The target is an archaeal Archease domain-containing protein: MIRYRFMPHTADVRFLAYGDDIAQMLENSMLAMLDTQADIRAIGRDVRAGKLVSKTIEVSESASSERDLLWYILQRVLSELDAISAYGYGVEKIKVTKSGDRFGVSANILYVDEEVKYSRIYVKGVSGYTLEVKKIGGHYRSSVVIDI

The starting design is a 94-residue minibinder: REPLFRRRRVLEIDGVRYEVEILVYQRRGRRRVRRRDRLDDYRRDPDVRFEVRIRSRTRSGVEYRSFFFRAFDGIAHFKRQSPLLRRILDALLR

Backbone model:
């Protein structure tokens, strides 16, 4: 299963991200956003080669719908990375919970300090207006617009 | 760390009390930024960062979120993502 794909769009970046469950769809949405900011595959290769020091930060969010959860966790990741001037390149230990009407998510973001050689596009934020989560044939799909 | 600027607002929307703040910080490792009297004086300064804090209080509990932004136009984008955020952040940013 592909994790995500980028779609043609006139003024912004748009991606679809997929998952067999909500957790996987959220993870792949986060990876697509991180890949917009930086070349996460190159970062991962250079970490494995011992050329970069990898660090981890825990992120969490909650919301009253799966759609709002997706928007909040994407904004959370962006905010945490901006606060420490870092590029995220991976997601680990994602856990999604539901209790009553509330959805929760937590995950670890693998990151490195920013370096220009990996940079791609500055991300202003995640569009809430056009954001979608759909269940299609027992699988989950997100549609996300990133404002650049 | 100590902000260069702080503004706080309290408002109530549909029975929910919101306490919101914007803080401006010196960007680490950059030229010292002179303190300014107005939020708008930081709008285009590349040597600062912004934090927006939103606390909501209902009878059932408290939610707290804070978000960092590299530039003021990221905050402008953020407030447009829902009618609720627009109402809250218009009050904060005026």
């Amino acid at each position: 299963m592909i994790r995500y794909r980028f779609m043609p769009h006139t003024a912004d970046v748009r991606f679809l991200a997929y998952g067999d469950d909500i957790a996987q769809m959220l993870e792949n949405s986060m990876l697509a956003m991180l890949d917009t900011q930086a070349d996460i595959r190159a970062i991962g290769r250079d970490v494995r080669a011992g050329k970069l020091v990898s660090k981890t930060i825990e992120v969490s969010e909650s919301a009253s719908s799966e759609r709002d959860l997706l928007w909040y966790i994407l904004q959370r990741v962006l905010s945490e990375l901006d606060a420490i001037s870092a590029y995220g390149y991976g997601v680990e230990k994602i856990k999604v919970t539901k209790s009553g009407d509330r959805f929760g998510v937590s995950a670890n973001i693998l990151y490195v300090d920013e370096e220009v050689k990996y940079s791609r596009i500055y991300v202003k934020g995640v569009s809430g207006y056009t954001l979608e989560v759909k269940k299609i044939g027992g699988h989950y799909r997100s549609s996300v617009v990133i404002d650049i | 760390r100590e902000p260069l600027f702080r503004r706080r607002r309290v408002l109530e929307i549909d029975g929910v009390r919101y306490e919101v703040e914007i803080l401006v910080y010196q960007r680490r490792g950059r030229r010292r930024v002179r303190r300014r009297d107005r939020l708008d004086d930081y709008r285009r300064d590349p040597d600062v960062r912004f934090e927006v804090r939103i606390r909501s209080r209902t009878r059932s509990g408290v939610e707290y979120r804070s978000f960092f932004f590299r530039a003021f136009d990221g905050i402008a984008h953020f407030k447009r993502q829902s009618p609720l955020l627009r109402r809250i952040l218009d009050a904060l940013l005026r």

The site spans a target helix, from Trp71 to Ile84, and neighbouring strands and loops, including the stretch from Tyr122 to Tyr129. The binder meets it mainly with its fourth strand, its second helix and the loop between them. All structures and outcomes here are computed, and none has been measured.

Each mutant alters the binder and is compared with the parent sequence, meaning the best design so far.

## Mutant 1: positions 60 and 71

Arginine goes in place of both Ser60 and Ala71, which lie in loops. Ser60 has no steady target contact, and Ala71 grazes target Tyr122. Can we make these substitutions without expecting to lose binding?

Prediction: Yes, binding should improve greatly. Arg71 packs on Tyr122, while Arg60 finds no steady partner. Binder Asp73 and Arg49 gain hydrogen bonds to target Tyr122 and Ser85, respectively. A long side chain may cover the tyrosine ring better, though neither substitution is tested alone. Both carry forward.

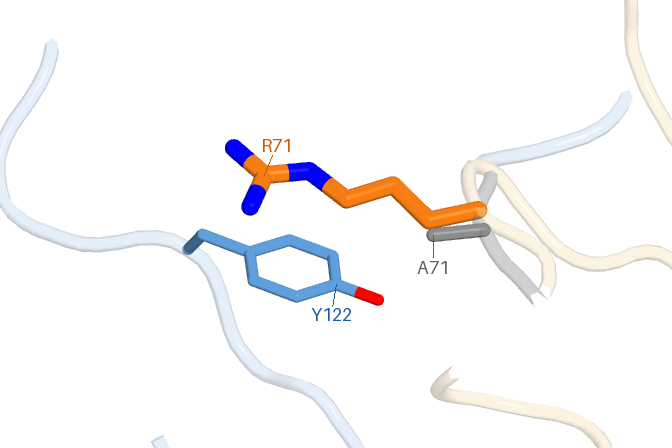
Arginine in place of Ala71 beside target Tyr122, with the old side chain gray, the new one orange and the target blue. In every panel, a dashed line is a polar contact in that particular model; only those that persist from model to model count as bonds in the text.

## Mutant 2: positions 73 and 74

The second helix takes phenylalanine in place of Asp73 and glutamate in place of Gly74. Asp73 hydrogen-bonds to target Tyr122 and packs on Lys124, and Gly74 brushes both. How would you characterise the impact on the bound state?

Prediction: It is strongly destabilised, and the model cannot place the binder reliably. Losing the aspartate's hydrogen bond or crowding the glycine's space could be responsible. The parent stays.

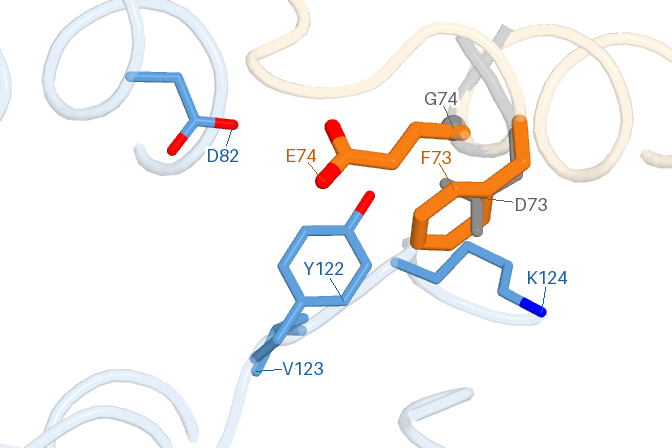
Phenylalanine in place of Asp73 and glutamate in place of Gly74, laid onto the parent's pose near target Tyr122 and Lys124.

## Mutant 3: positions 68 and 77

This mutant has leucine in place of Phe68 and glutamate in place of His77. On the fourth strand, Phe68 packs on target Ser79 and Ala83, its backbone hydrogen-bonding to Ser79. On the second helix, His77 packs on target Lys124, Gly125, Val126 and Asp147, hydrogen-bonding to the last. Should it bind more tightly or more loosely?

Prediction: Much more loosely, with no dependable pose. Glutamate may repel Asp147, and leucine may cover less of the target helix. Both are dropped.

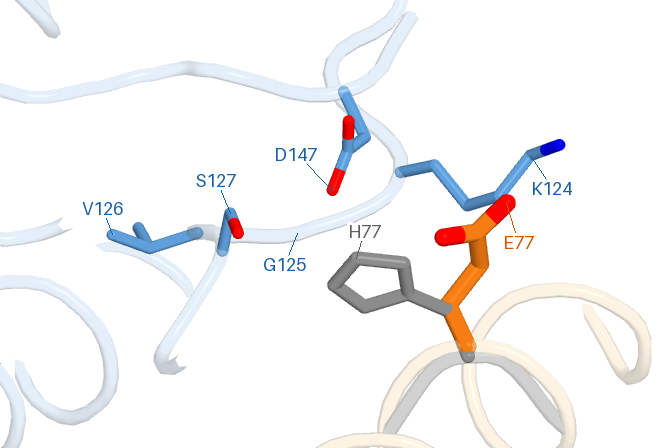
Glutamate in place of His77, laid onto the parent's pose near target Lys124, Val126 and Asp147.

## Mutant 4: positions 13 and 82

Valine goes in place of Ile13 on the first strand, and threonine in place of Ser82 in a loop. Neither original residue holds a target contact. How does this mutant fare?

Prediction: It fares better, and becomes the parent. Thr82 just reaches target Tyr129, and Val13 has no steady contact. Binder Arg65 gains packing on target Glu61, but binder Arg27 loses a salt bridge to target Glu114, and binder Phe68 stops packing on target Ser79. These mixed shifts leave the gain unexplained.

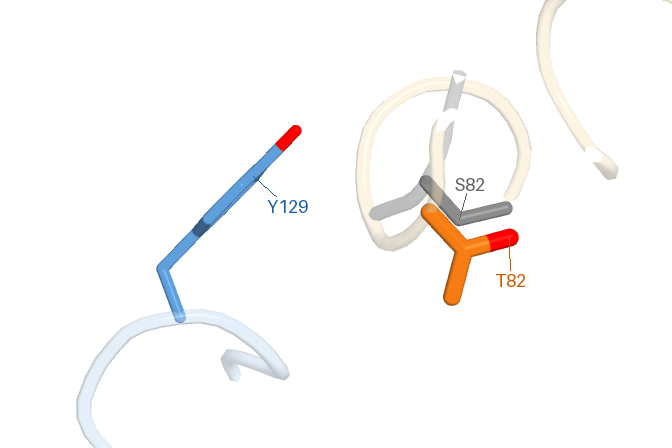
Threonine in place of Ser82 beside target Tyr129.

## Mutant 5: positions 49 and 65

Here we have threonine in place of Arg49 and tryptophan in place of Arg65. From the third strand, Arg49 hydrogen-bonds to target Ser85. From the fourth, Arg65 forms a salt bridge with target Glu61, packs on it and Tyr72, and hydrogen-bonds to the Ser62 backbone. Is any binding benefit expected?

Prediction: None. The pair is a major liability and leaves the pose uncertain. Tryptophan cannot form the salt bridge, and threonine may be too short to reach Ser85. The parent stands.

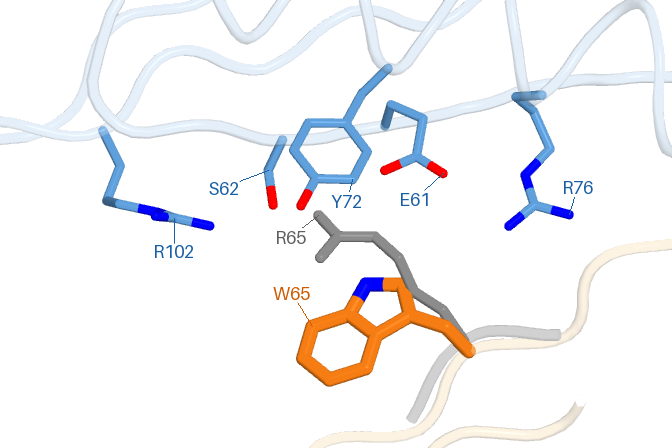
Tryptophan in place of Arg65, laid onto the parent's pose near target Glu61, Ser62 and Tyr72.

## Mutant 6: position 53

Valine goes in place of Arg53, a third-strand residue with no lasting target contact. Is predicted binding gained or reduced?

Prediction: Reduced, so arginine stays. Valine makes no steady contact either, and the interface offers no explanation.

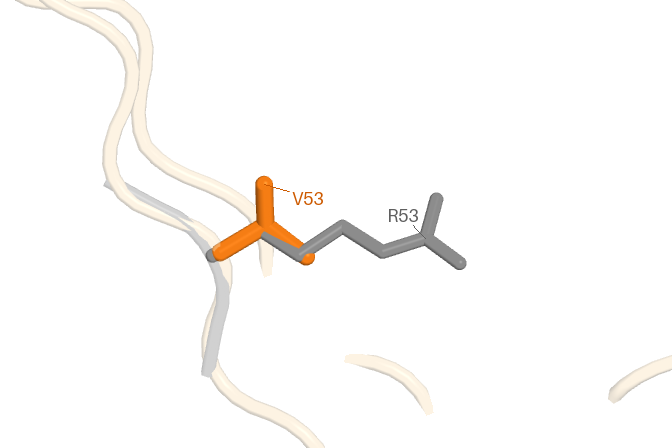
Valine in place of Arg53, with no target residue close enough to draw.

## Mutant 7: positions 49 and 78

This mutant puts lysine in place of Arg49, the partner of target Ser85, and methionine in place of Phe78, which packs on target Trp71 from the second helix. Could we order it and expect to keep the parent's binding?

Prediction: No, binding likely drops. Lys49 trades Ser85 for a hydrogen bond to the target's Ala83 backbone. Met78 packs on target Trp71 and Gln75, while binder Phe67 loses contact with target Tyr72. Keeping charge and hydrophobicity may not be enough when side-chain shapes change. Neither substitution is kept.

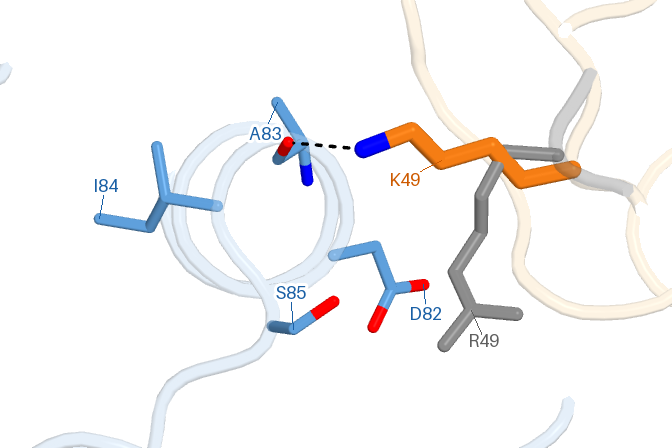
Lysine in place of Arg49 near target Ala83 and Ser85.

## Mutant 8: positions 71 and 77

Aspartate goes in place of Arg71, which rests on target Tyr122. Arginine goes in place of His77, which lies against target Lys124 to Val126 and hydrogen-bonds to Asp147. What happens to the bound state?

Prediction: It is greatly destabilised, with no convincing placement. Aspartate may be too short to cover Tyr122. Both replacements for His77, opposite in charge, occur in poorer mutants, hinting that the ring's fit matters, though neither is isolated. The parent remains.

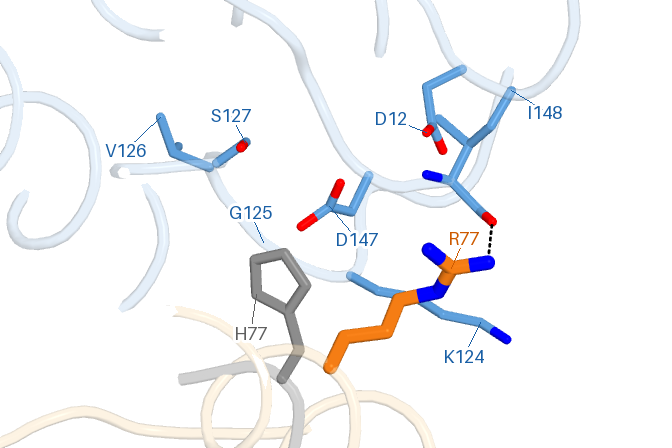
Arginine in place of His77 near target Lys124, Val126 and Asp147.

## Mutant 9: positions 49 and 80

Tyrosine goes in place of both Arg49 and Arg80. The former hydrogen-bonds to target Ser85, and the latter, in the second helix, to target Tyr129 through its backbone. Would you expect tighter or looser binding?

Prediction: Far looser, and no trustworthy pose emerges. A rigid ring may not reproduce Arg49's flexible reach, and the pair also removes positive charge. Both arginines stay.

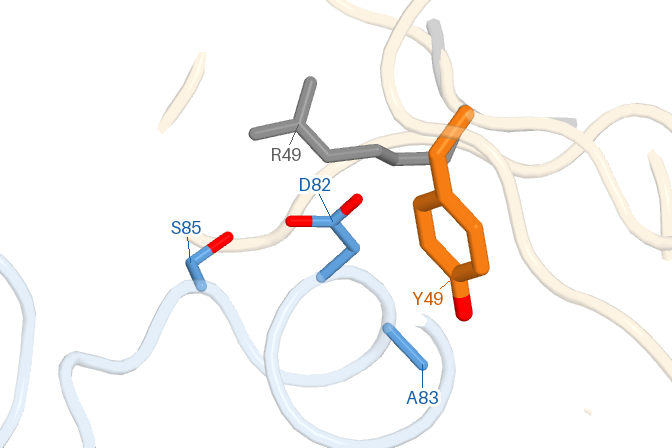
Tyrosine in place of Arg49 near target Asp82, Ala83 and Ser85.

## Mutant 10: positions 66 and 74

This mutant has glutamate in place of Ser66, whose fourth-strand backbone hydrogen-bonds to target Arg76, and tyrosine in place of Gly74, which skims target Tyr122 and Lys124. How does it compare with the parent?

Prediction: It fares much worse, with an unresolved pose, and is set aside. Like the earlier glutamate at 74, tyrosine may need more room than the site offers, but both come with a second substitution.

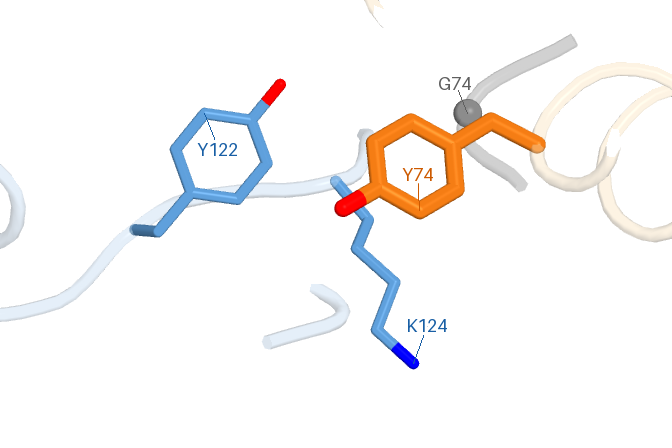
Tyrosine in place of Gly74 near target Tyr122 and Lys124.

## Mutant 11: positions 78 and 81

The second helix takes methionine in place of Phe78 and arginine in place of Gln81. Both original residues pack on target Trp71, and Gln81 also hydrogen-bonds to the target's Gly128 backbone. Should binding benefit?

Prediction: No, it suffers badly, and the binder's position becomes uncertain. Met78 retains a pose in mutant 7, so suspicion falls on Arg81 or on altering both neighbours of Trp71 together. The parent is unchanged.

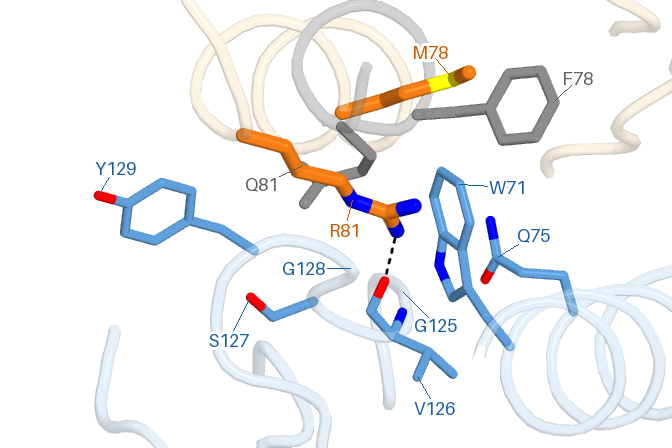
Arginine in place of Gln81 and methionine in place of Phe78 near target Trp71, Gln75 and Gly128.

## Mutant 12: position 28

Proline goes in place of Arg28, a loop residue without a steady target partner. Does modelled binding rise or fall?

Prediction: It rises, and the proline carries forward. Pro28 has no steady partner either, but binder Arg49 gains a hydrogen bond to the target's Ala83 backbone. Proline may stiffen the loop, though the contacts do not establish a cause.

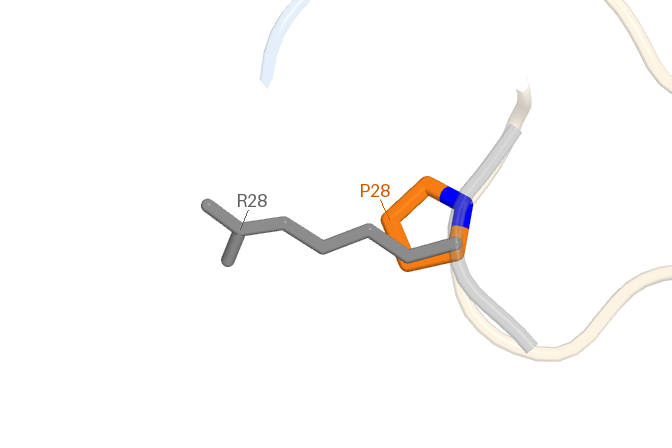
Proline in place of Arg28, with no target residue close enough to draw.

## Mutant 13: position 73

Leucine goes in place of Asp73, which hydrogen-bonds to target Tyr122 and packs on Lys124. Can we expect binding to survive the swap intact?

Prediction: No, binding likely drops sharply, and no reliable pose remains. Leucine, like phenylalanine earlier, offers neither a side-chain hydrogen bond nor a negative charge beside the lysine. This single substitution suggests that the spot needs polar chemistry. Asp73 stays.

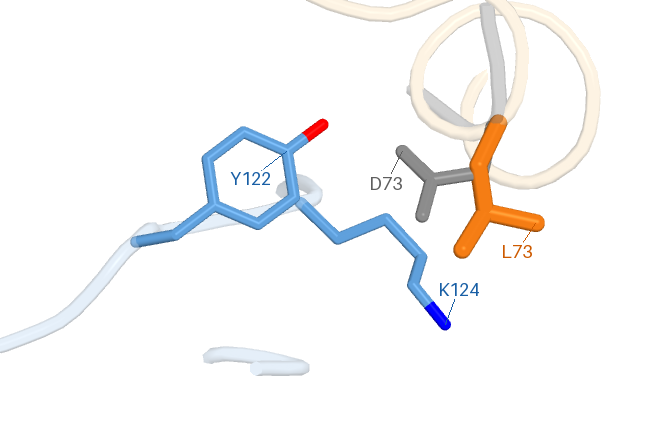
Leucine in place of Asp73, laid onto the parent's pose near target Tyr122 and Lys124.

## Mutant 14: positions 49 and 80

Glycine goes in place of Arg49, which now packs on target Ala83 and hydrogen-bonds to its backbone and to Ser85. Proline goes in place of Arg80, whose backbone bonds to target Tyr129. How is the bound state affected?

Prediction: It is heavily destabilised. Gly49 holds no contact, and Pro80 packs on target Trp71 but loses the Tyr129 bond. Binder Asp73 loses its bond to target Tyr122, and binder His77 its packing on target Gly125. New contacts, including a salt bridge from binder Glu63 to target Arg102, do not compensate. Proline may distort the helix while glycine removes an anchor. Both are discarded.

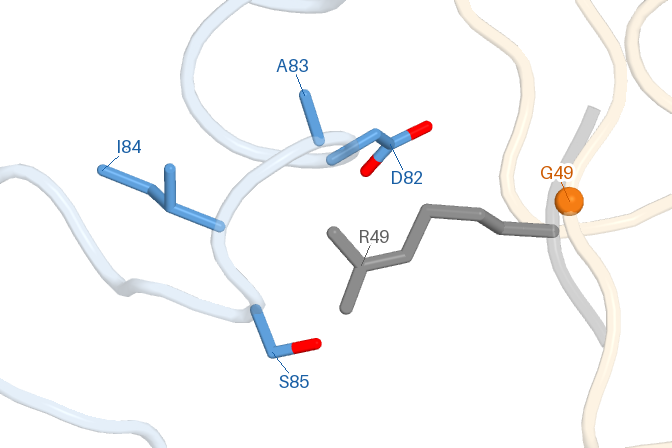
Glycine in place of Arg49 near target Ala83 and Ser85.

## Mutant 15: positions 45 and 75

Asparagine goes in place of Asp45 in a loop, and leucine in place of Ile75 in the second helix. Neither original residue steadily touches the target. Is tighter or looser binding expected?

Prediction: Tighter, and both are kept. The new residues also lack steady contacts, so the cause is unclear, although leucine generally suits helices better than isoleucine.

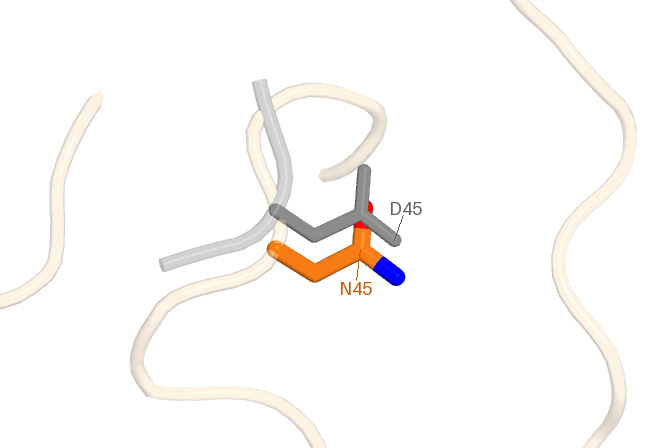
Asparagine in place of Asp45, with no target residue close enough to draw.

## What the predictions favor

Mutant 15 is the best design overall, with a confidently modelled interface and far better predicted binding than the start: REPLFRRRRVLEVDGVRYEVEILVYQRPGRRRVRRRDRLDDYRRNPDVRFEVRIRSRTRRGVEYRSFFFRRFDGLAHFKRQTPLLRRILDALLR

It carries Val13, Pro28, Asn45, Arg60, Arg71, Leu75 and Thr82. In this model, Arg60 forms a salt bridge with target Asp101.

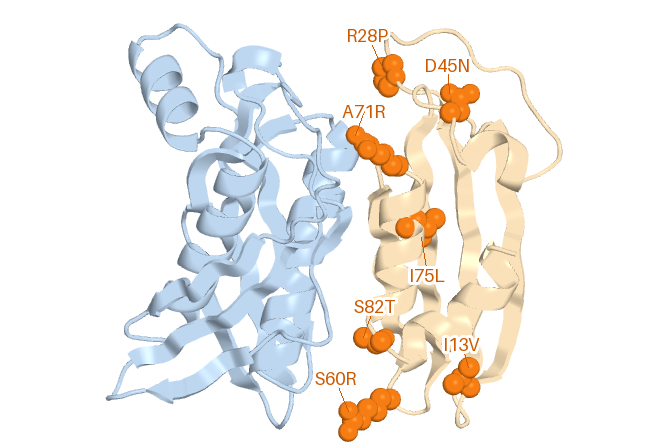
The final complex, with the target pale blue, the binder pale orange and side chains that differ from the start as orange spheres.

Along the target helix, the predictions favor hydrophobic packing from binder Phe67, Phe68 and Phe78, with backbone hydrogen bonds from positions 66 and 68. Binder arginines supply polar reach: Arg49 to target Ala83 and Ser85, Arg65 to target Glu61, and Arg70 to target Asp82 and Glu114.

Along target Tyr122 to Tyr129, they favor a long side chain at binder position 71, aspartate at 73, glycine at 74, histidine at 77, an intact backbone hydrogen bond at 80 and glutamine at 81.

The clearest things to avoid are a hydrophobic residue at 73 and valine at 53, each unfavorable alone. Paired substitutions also warn, less firmly, against bulk at 74, glutamate or arginine at 77, proline at 80, and replacing Arg49, Arg65, Phe78 or Gln81. The predicted gains come from keeping these contacts while changing residues at the edge of the interface or away from it.